Designing a nanobody against Fusobacterium serine hydroxymethyltransferase

The starting design is a nanobody (VHH) that meets its target with all three CDR loops and part of its framework. The target is serine hydroxymethyltransferase from Fusobacterium, possibly just one domain of it. All structures and effects on binding here are computed estimates, untested by experiment.

Target: MKWKNKDNGGDIMIKDLKAQAEKAINEVNFRYSRGMKFFLEDLMAVQVCLNETNYSSFKGYLSNKLQNEKIAVPTWINGKKGFMKKY

Starting design: QVQLQESGGGLVQPGGSLRLSCAASGSTFPLLAMGWYRQVPGKERELVATISRIGFTDFADSARGRFTISRGNAKNTVYLQMNNLKPEDTAVYYCWSRESEDTPKLTWGQGTQVTVSS

In silico complex, binder last:
């Protein structure tokens, strides 16, 4: 998966997005207990907001990371896709 | 349609403080995210700070530790408190918002000038 902003190449952006995903994961673990529901958009990092392609890619990356690390699972929140803290 | 209006810019000495405000109109529900960009003439815009409707924040490295961001969800207002201002903070500051989680649509304000000079 490649992420780019307007200015620069992928290695710097990939590292920045991974650090931002770790920040989001830390916030999920700090803010939510088992069974609580949330939207990924509420945990988006600053640099992702500059680029629509990176926004969509980061959302997908964060979704997969939450599931693969057994932190949260997809759920419905008032008819919209969200996540539920599992562990 | 969401419209954004910035205020609070001006001239300030190095080391000084300013508080920027942005009011959104055209929405009765909390916007997904709000924040601030800045642009120095001849350069591209850079993101300064963002805040989600749940209060999750992030900052550019140049602003971290000196700036704080807050919002009032009931009126969709966002504030940027800028402390210990430096000449390199001189720029036009734009409010921005993201209306919904379904698509990444951004709305921009008209900008407010911040000048840091002795």
């Amino acid at each position: 998966m490649k992420w780019k902003n307007k200015d620069n190449g992928g290695d710097i952006m990939i590292k920045d997005l991974k650090a931002q995903a770790e920040k989001a994961i830390n916030e999920v673990n700090f803010r939510y207990s088992r069974g609580m529901k949330f939207f990924l958009e509420d945990l988006m990092a600053v640099q992702v907001c500059l680029n629509e392609t990176n926004y969509s890619s980061f959302k997908g990356y964060l979704s997969n990371k939450l599931q693969n690390e057994k932190i949260a699972v997809p759920t419905w929140i008032n008819g919209k896709k969200g996540f539920m803290k599992k562990y | 349609q969401v419209q954004l209006q910035e205020s609070g810019g001006g001239l300030v000495q190095p080391g000084g403080s300013l508080r920027l405000s942005c009011a959104a109109s055209g929405s009765t529900f909390p916007l997904l995210a709000m924040g601030w960009y800045r642009q120095v003439p001849g350069k591209e815009r850079e993101l300064v700070a963002t805040i989600s409707r749940i209060g999750f924040t992030d900052f550019a490295d140049s602003a971290r530790g000196r700036f704080t961001i807050s919002r009032g969800n009931a009126k969709n207002t966002v504030y940027l408190q800028m402390n210990n201002l430096k000449p390199e903070d001189t720029a036009v500051y734009y409010c921005w918002s993201r209306e919904s989680e379904d698509t990444p649509k951004l709305t921009w304000g008209q900008g407010t000038q911040v000048t840091v000079s002795s």

Numbering runs sequentially along each chain, not by an antibody scheme. The binder's CDR1 rests Leu32 against target Glu41, while CDR2 engages target Asp42 through Ile54 and a salt bridge from Arg53. Framework Tyr37 lies against target Leu50. In CDR3, Arg98 hydrogen-bonds to the target's Cys49 backbone and touches its Tyr55, Glu101 meets target Glu41 and forms a salt bridge with target Lys80, and Pro104 sits against target Glu52 and Tyr55.

Each variant carries substitutions in the parent, the best binder so far.

1. Q: What does Asp58→Phe in CDR2 do? A: It ranks worse. Asp58 has no steady target contact, and with phenylalanine the binder cannot be placed reliably, so the contacts offer no explanation. The starting design remains the parent.

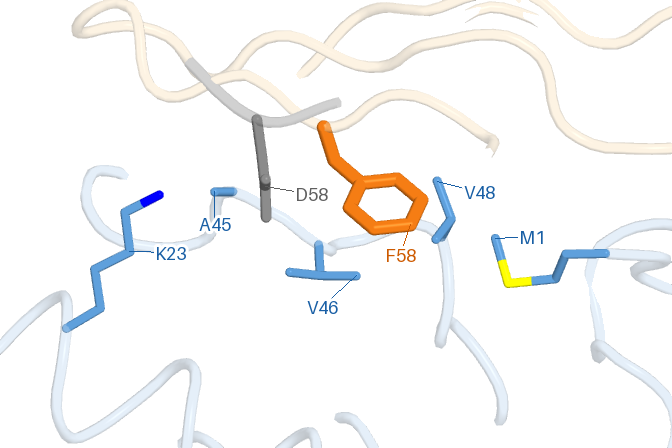
Asp58→Phe with target Lys23, Ala45, Val46 and Val48, showing the old side chain in gray, the new in orange and target residues in blue. In every panel, a dashed line is a polar contact in that particular model; some don't hold up in repeat predictions, and the text doesn't count them.

2. Q: How does Thr57→Trp/Asp58→Met in CDR2 fare? A: The pair is predicted to weaken binding and is dropped. Neither original residue consistently touches the target, and the larger, more hydrophobic replacements leave the binder's position uncertain.

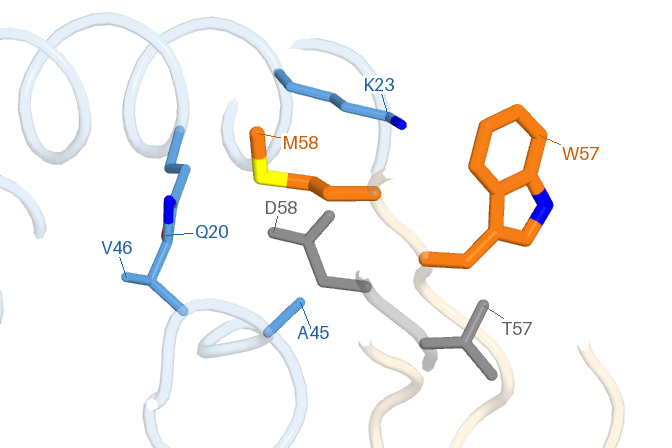
Thr57→Trp/Asp58→Met with target Gln20, Lys23, Ala45 and Val46.

3. Q: What about Thr50→Leu/Ile54→Val, also in CDR2? A: This variant ranks far better and becomes the parent. Binder Thr50 has no lasting contact, whereas leucine reaches target Met44 and Gln47. Val54 touches target Asp42, as isoleucine does. A longer nonpolar side chain meeting methionine plausibly helps, though this variant cannot divide the credit between its substitutions.

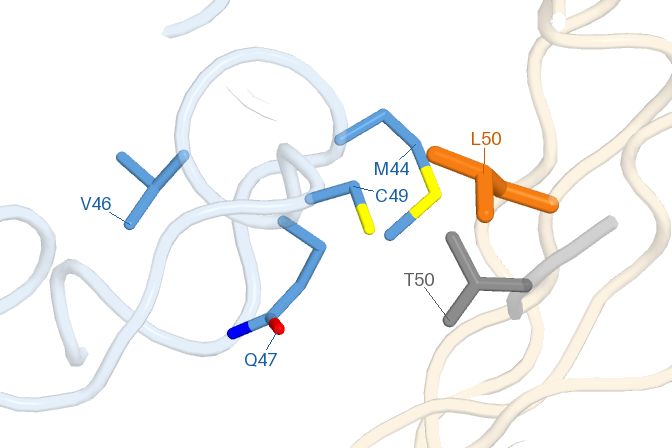
Thr50→Leu with target Met44, Val46, Gln47 and Cys49.

4. Q: What follows from Phe56→Leu/Thr57→Met in CDR2? A: It is predicted to impair binding severely, so the parent stays. Phe56 lies against target Arg31, Tyr32 and Met44, but leucine keeps only Arg31. Thr57 grazes target Arg31 and Met44, methionine only the latter, and binder Pro104 loses target Glu52. Losing the ring's broad surface may contribute.

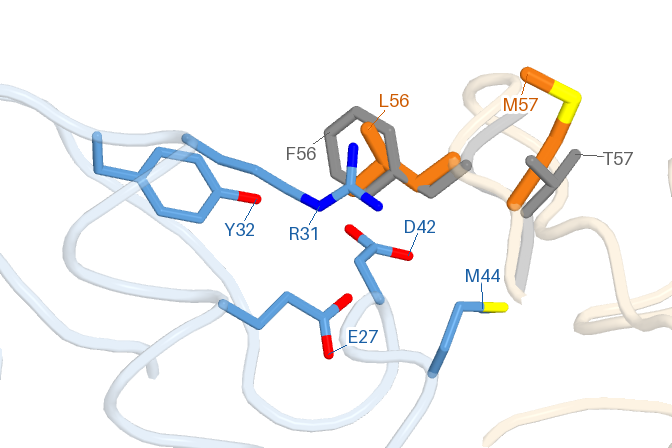
Phe56→Leu/Thr57→Met with target Arg31, Tyr32 and Met44.

5. Q: How does Phe56→Gln/Arg98→Val, spanning CDR2 and CDR3, compare? A: It ranks far worse and is discarded. Along with the ring, it removes an arginine that in the parent hydrogen-bonds to target Gln47 and leans on target Tyr55. No dependable pose emerges, and either loss could matter.

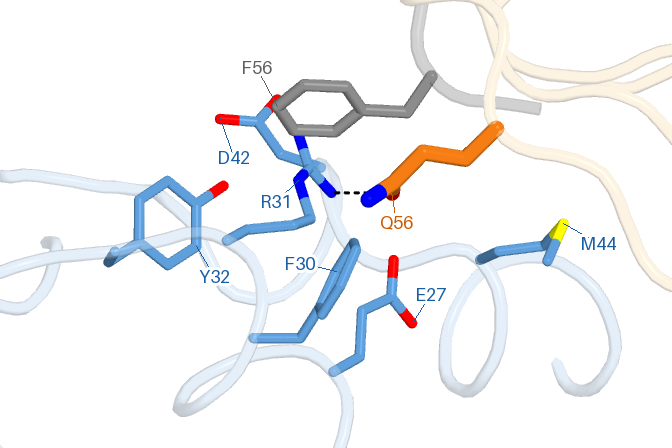
Phe56→Gln with target Phe30, Arg31, Tyr32 and Met44.

6. Q: And Phe56→Thr alone? A: It is predicted to weaken binding and is not kept. Threonine retains target Arg31 but loses Tyr32 and Met44. The pose shifts, and binder Arg98 gains a hydrogen bond to the target's Gln47 backbone. This isolated substitution suggests that a small side chain cannot cover the patch the ring spans.

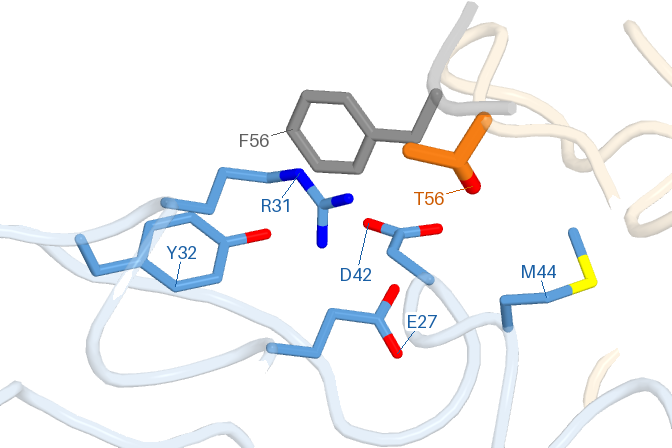
Phe56→Thr with target Arg31, Tyr32 and Met44.

7. Q: What happens with Phe56→Ser/Pro104→Tyr, in CDR2 and CDR3? A: The variant ranks worse, leaving the parent in place. Serine hydrogen-bonds to target Arg31 and touches Met44 but misses Tyr32. Tyr104 keeps target Tyr55 and loses Glu52. Binder Arg98 again bonds to the target's Gln47 backbone, yet the added hydrogen bonds apparently do not repay the lost packing.

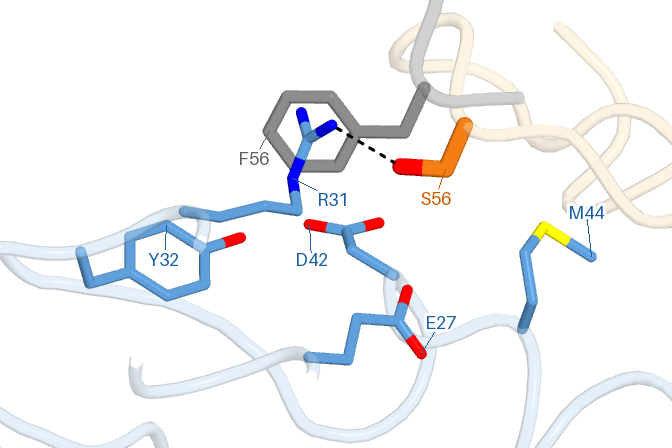
Phe56→Ser with target Arg31, Tyr32 and Met44.

8. Q: What does the charge reversal Lys105→Glu in CDR3 do? A: Predicted binding is essentially unchanged, and the parent stays. Lysine only brushes target Glu52, while glutamate puts a like charge near it. The pose shifts, bringing framework Trp108 against target Trp3, which might offset some repulsion.

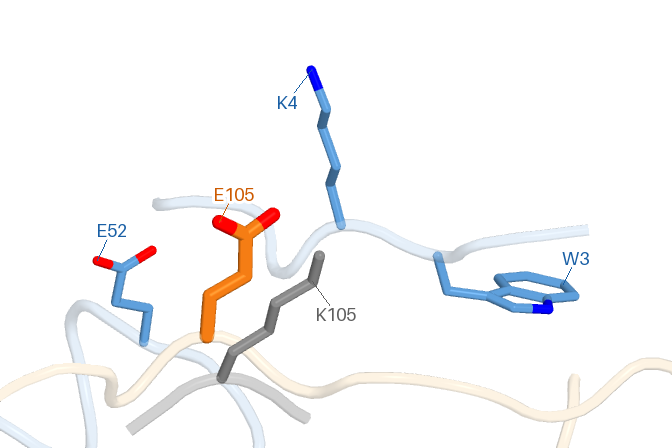
Lys105→Glu with target Trp3, Lys4 and Glu52.

9. Q: How does Leu32→Ile in CDR1 turn out? A: It is predicted to impair binding, so leucine stays. Both isomers touch target Glu41, but the binder moves. Its Glu101 gains contacts with target Phe39 and Lys80 and a backbone hydrogen bond to target Tyr55, while its Arg98 loses that tyrosine and its Leu106 loses target Leu50. Branching nearer the backbone may disturb how the loops sit.

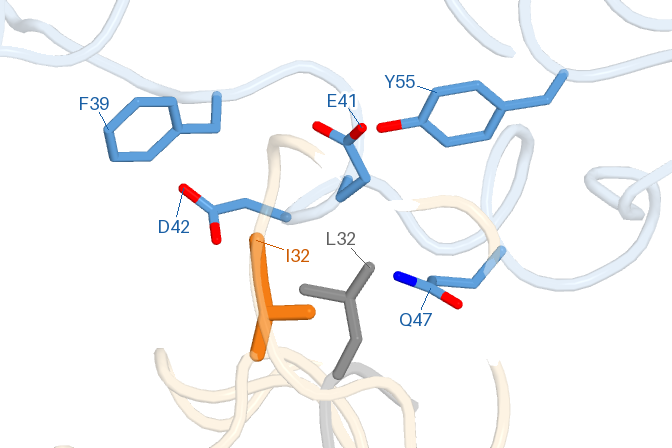
Leu32→Ile with target Phe39, Glu41, Gln47 and Tyr55.

10. Q: Where does Phe56→Asp/Thr57→Tyr in CDR2 land? A: It ranks worse and is set aside. Aspartate keeps target Met44 and forms a salt bridge with Arg31, but loses Tyr32 and approaches the target's negative Glu27. Tyr57 only grazes target Met44. In the shifted pose, binder Asp58 loses that methionine and framework Leu47 meets target Trp3. Charge pairing seems a poor replacement for the ring here.

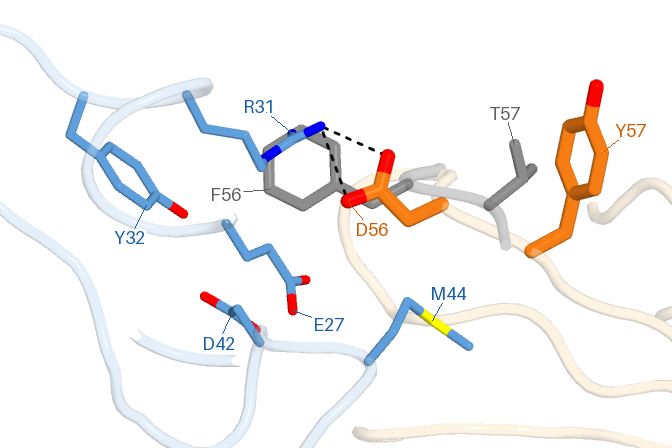
Phe56→Asp/Thr57→Tyr with target Glu27, Arg31, Tyr32 and Met44.

11. Q: What about Phe56→Tyr/Thr57→Leu? A: It ranks about level with the parent, which is retained. Tyrosine preserves the ring's contacts, adds target Asp42 and hydrogen-bonds to target Tyr32, while Leu57 stays as peripheral as threonine. Binder Arg98 gains the bond to the target's Gln47 backbone, and binder Pro104 loses target Glu52. The result fits a preference for an aromatic ring at position 56.

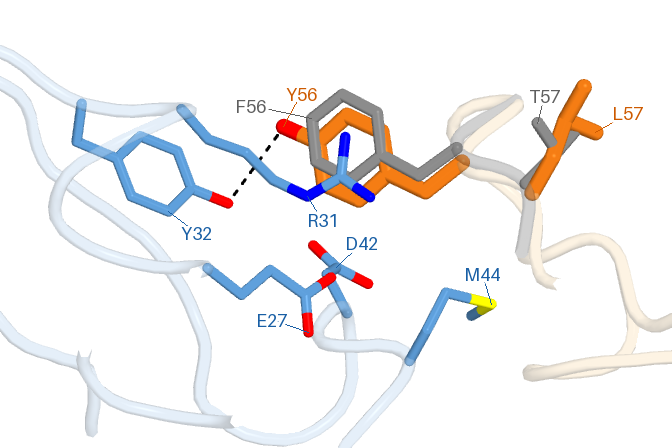
Phe56→Tyr/Thr57→Leu with target Arg31, Tyr32, Asp42 and Met44.

12. Q: What comes of Leu50→Ile in the binder's CDR2? A: Little change in binding is predicted, and leucine is kept. Isoleucine holds target Met44 but gives up Gln47, whose backbone gains a hydrogen bond from binder Arg98. The site appears to accept either hydrophobic shape.

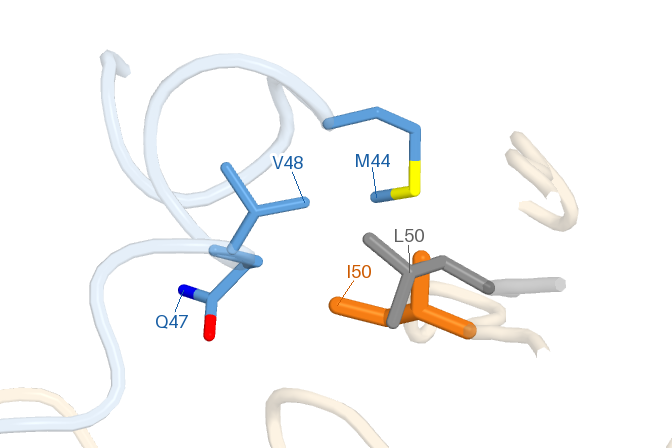
Leu50→Ile with target Met44, Gln47 and Val48.

13. Q: How does Val54→Thr in CDR2 fare? A: It is predicted to weaken binding, so valine remains. Valine rests against target Asp42, which threonine scarcely reaches. The pose shifts and binder Phe56 loses target Tyr32. Since the side chains are similar in size, exchanging a methyl for a hydroxyl is the likely cause.

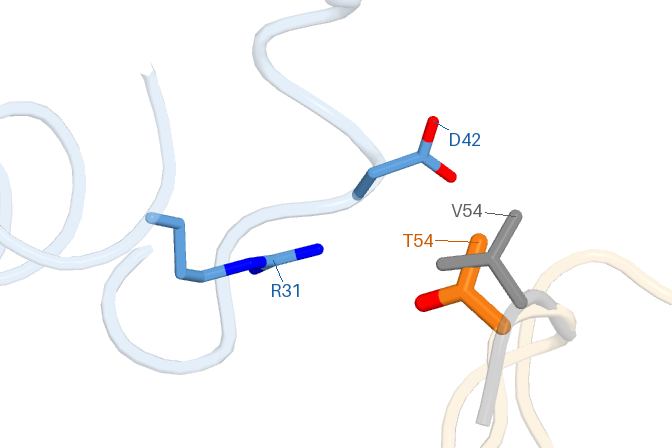
Val54→Thr with target Arg31 and Asp42.

14. Q: What does Leu106→Ile in CDR3 do? A: It is predicted to improve binding and is carried forward. Both side chains contact target Leu50, but new hydrogen bonds join the binder's Thr57 backbone to target Arg31 and binder Arg98 to the target's Gln47 backbone. The altered branching may help the wider interface settle, as the local contact alone does not explain the gain.

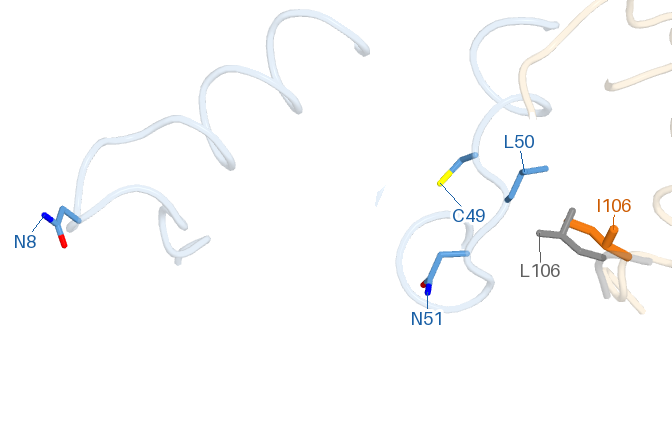
Leu106→Ile with target Cys49, Leu50 and Asn51.

15. Q: What happens with Arg53→Ser in CDR2? A: It ranks worse, and arginine stays. The salt bridge to target Asp42 gives way to a faint contact, and the binder's Thr57 backbone loses its bond to target Arg31. Serine presumably lacks the reach and charge this site favors.

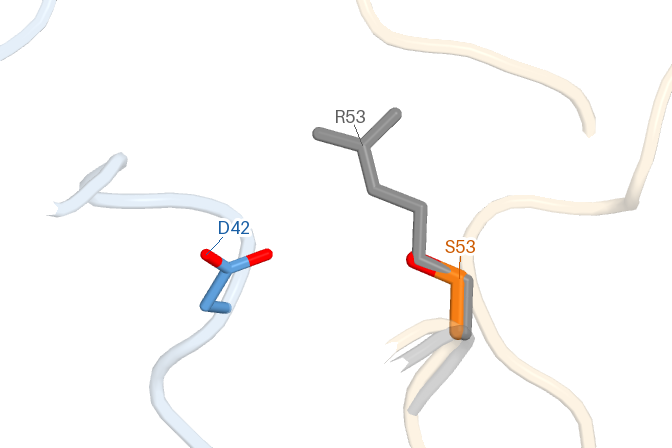
Arg53→Ser with target Asp42, the old binder laid onto the new pose.

16. Q: How does Glu101→Gln in CDR3 compare? A: This variant is predicted to strengthen binding and becomes the parent. Glutamate pairs with target Lys80 but also lies against the target's acidic Glu41. Neutral glutamine hydrogen-bonds to Glu41 and adds target Phe39, while binder Asp102 takes over the salt bridge. The substitution probably relieves repulsion without leaving the lysine unpaired.

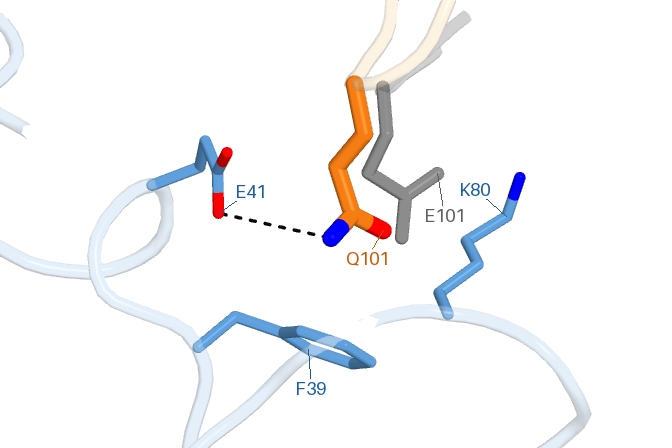
Glu101→Gln with target Phe39, Glu41 and Lys80.

17. Q: What follows from Leu50→Gln in the binder's CDR2? A: It ranks far worse and is dropped. In the parent, leucine nestles against target Met44, Gln47 and Val48, whereas with glutamine the binder has no trustworthy placement. A polar amide likely suits this largely nonpolar patch poorly.

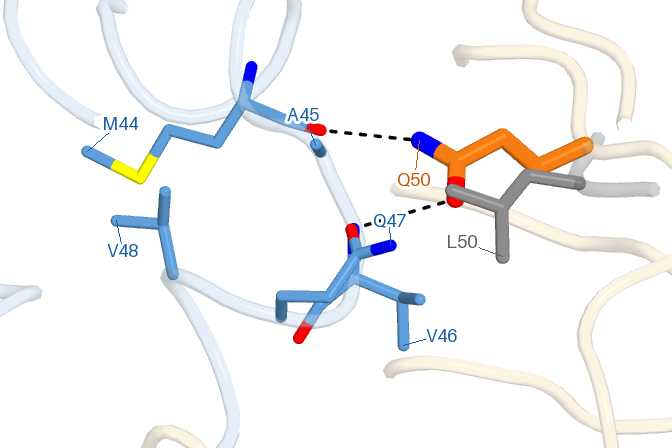
Leu50→Gln with target Met44, Gln47 and Val48.

The best design overall is variant 16, which carries Thr50→Leu/Ile54→Val/Glu101→Gln/Leu106→Ile. It ranks far better than the start, and its interface is predicted with confidence.

Final design: QVQLQESGGGLVQPGGSLRLSCAASGSTFPLLAMGWYRQVPGKERELVALISRVGFTDFADSARGRFTISRGNAKNTVYLQMNNLKPEDTAVYYCWSRESQDTPKITWGQGTQVTVSS

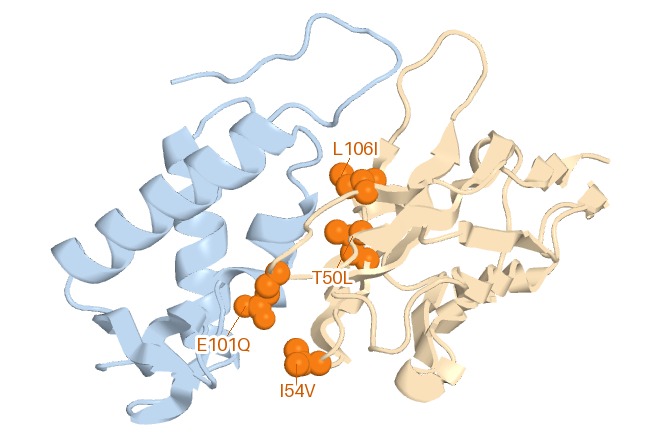
The final complex, with the target pale blue, the binder pale orange and side chains that differ from the start as orange spheres.

In CDR2, the predictions favor leucine or isoleucine at position 50 against target Met44, an aromatic ring at 56 against target Arg31 and Tyr32, and arginine at 53 with a nonpolar residue at 54 beside target Asp42. Around target Glu41, they favor leucine at binder position 32 and neutral glutamine at 101, with binder Asp102 pairing with target Lys80. Isoleucine is preferred at binder position 106, joining the binder's Tyr37, Trp96 and Trp108 around target Leu50. Binder Arg98 links target Gln47, Cys49 and Tyr55, although no variant tests it alone.

The predictions discourage polar residues at binder positions 50 and 54, removal of the ring at 56 or the arginine at 53, and an acidic side chain against target Glu41. Added bulk at binder positions 57 and 58 brings no predicted gain in the variants tried. Even exchanging leucine for isoleucine needs judging site by site, since it ranks worse at binder position 32, level at 50 and better at 106.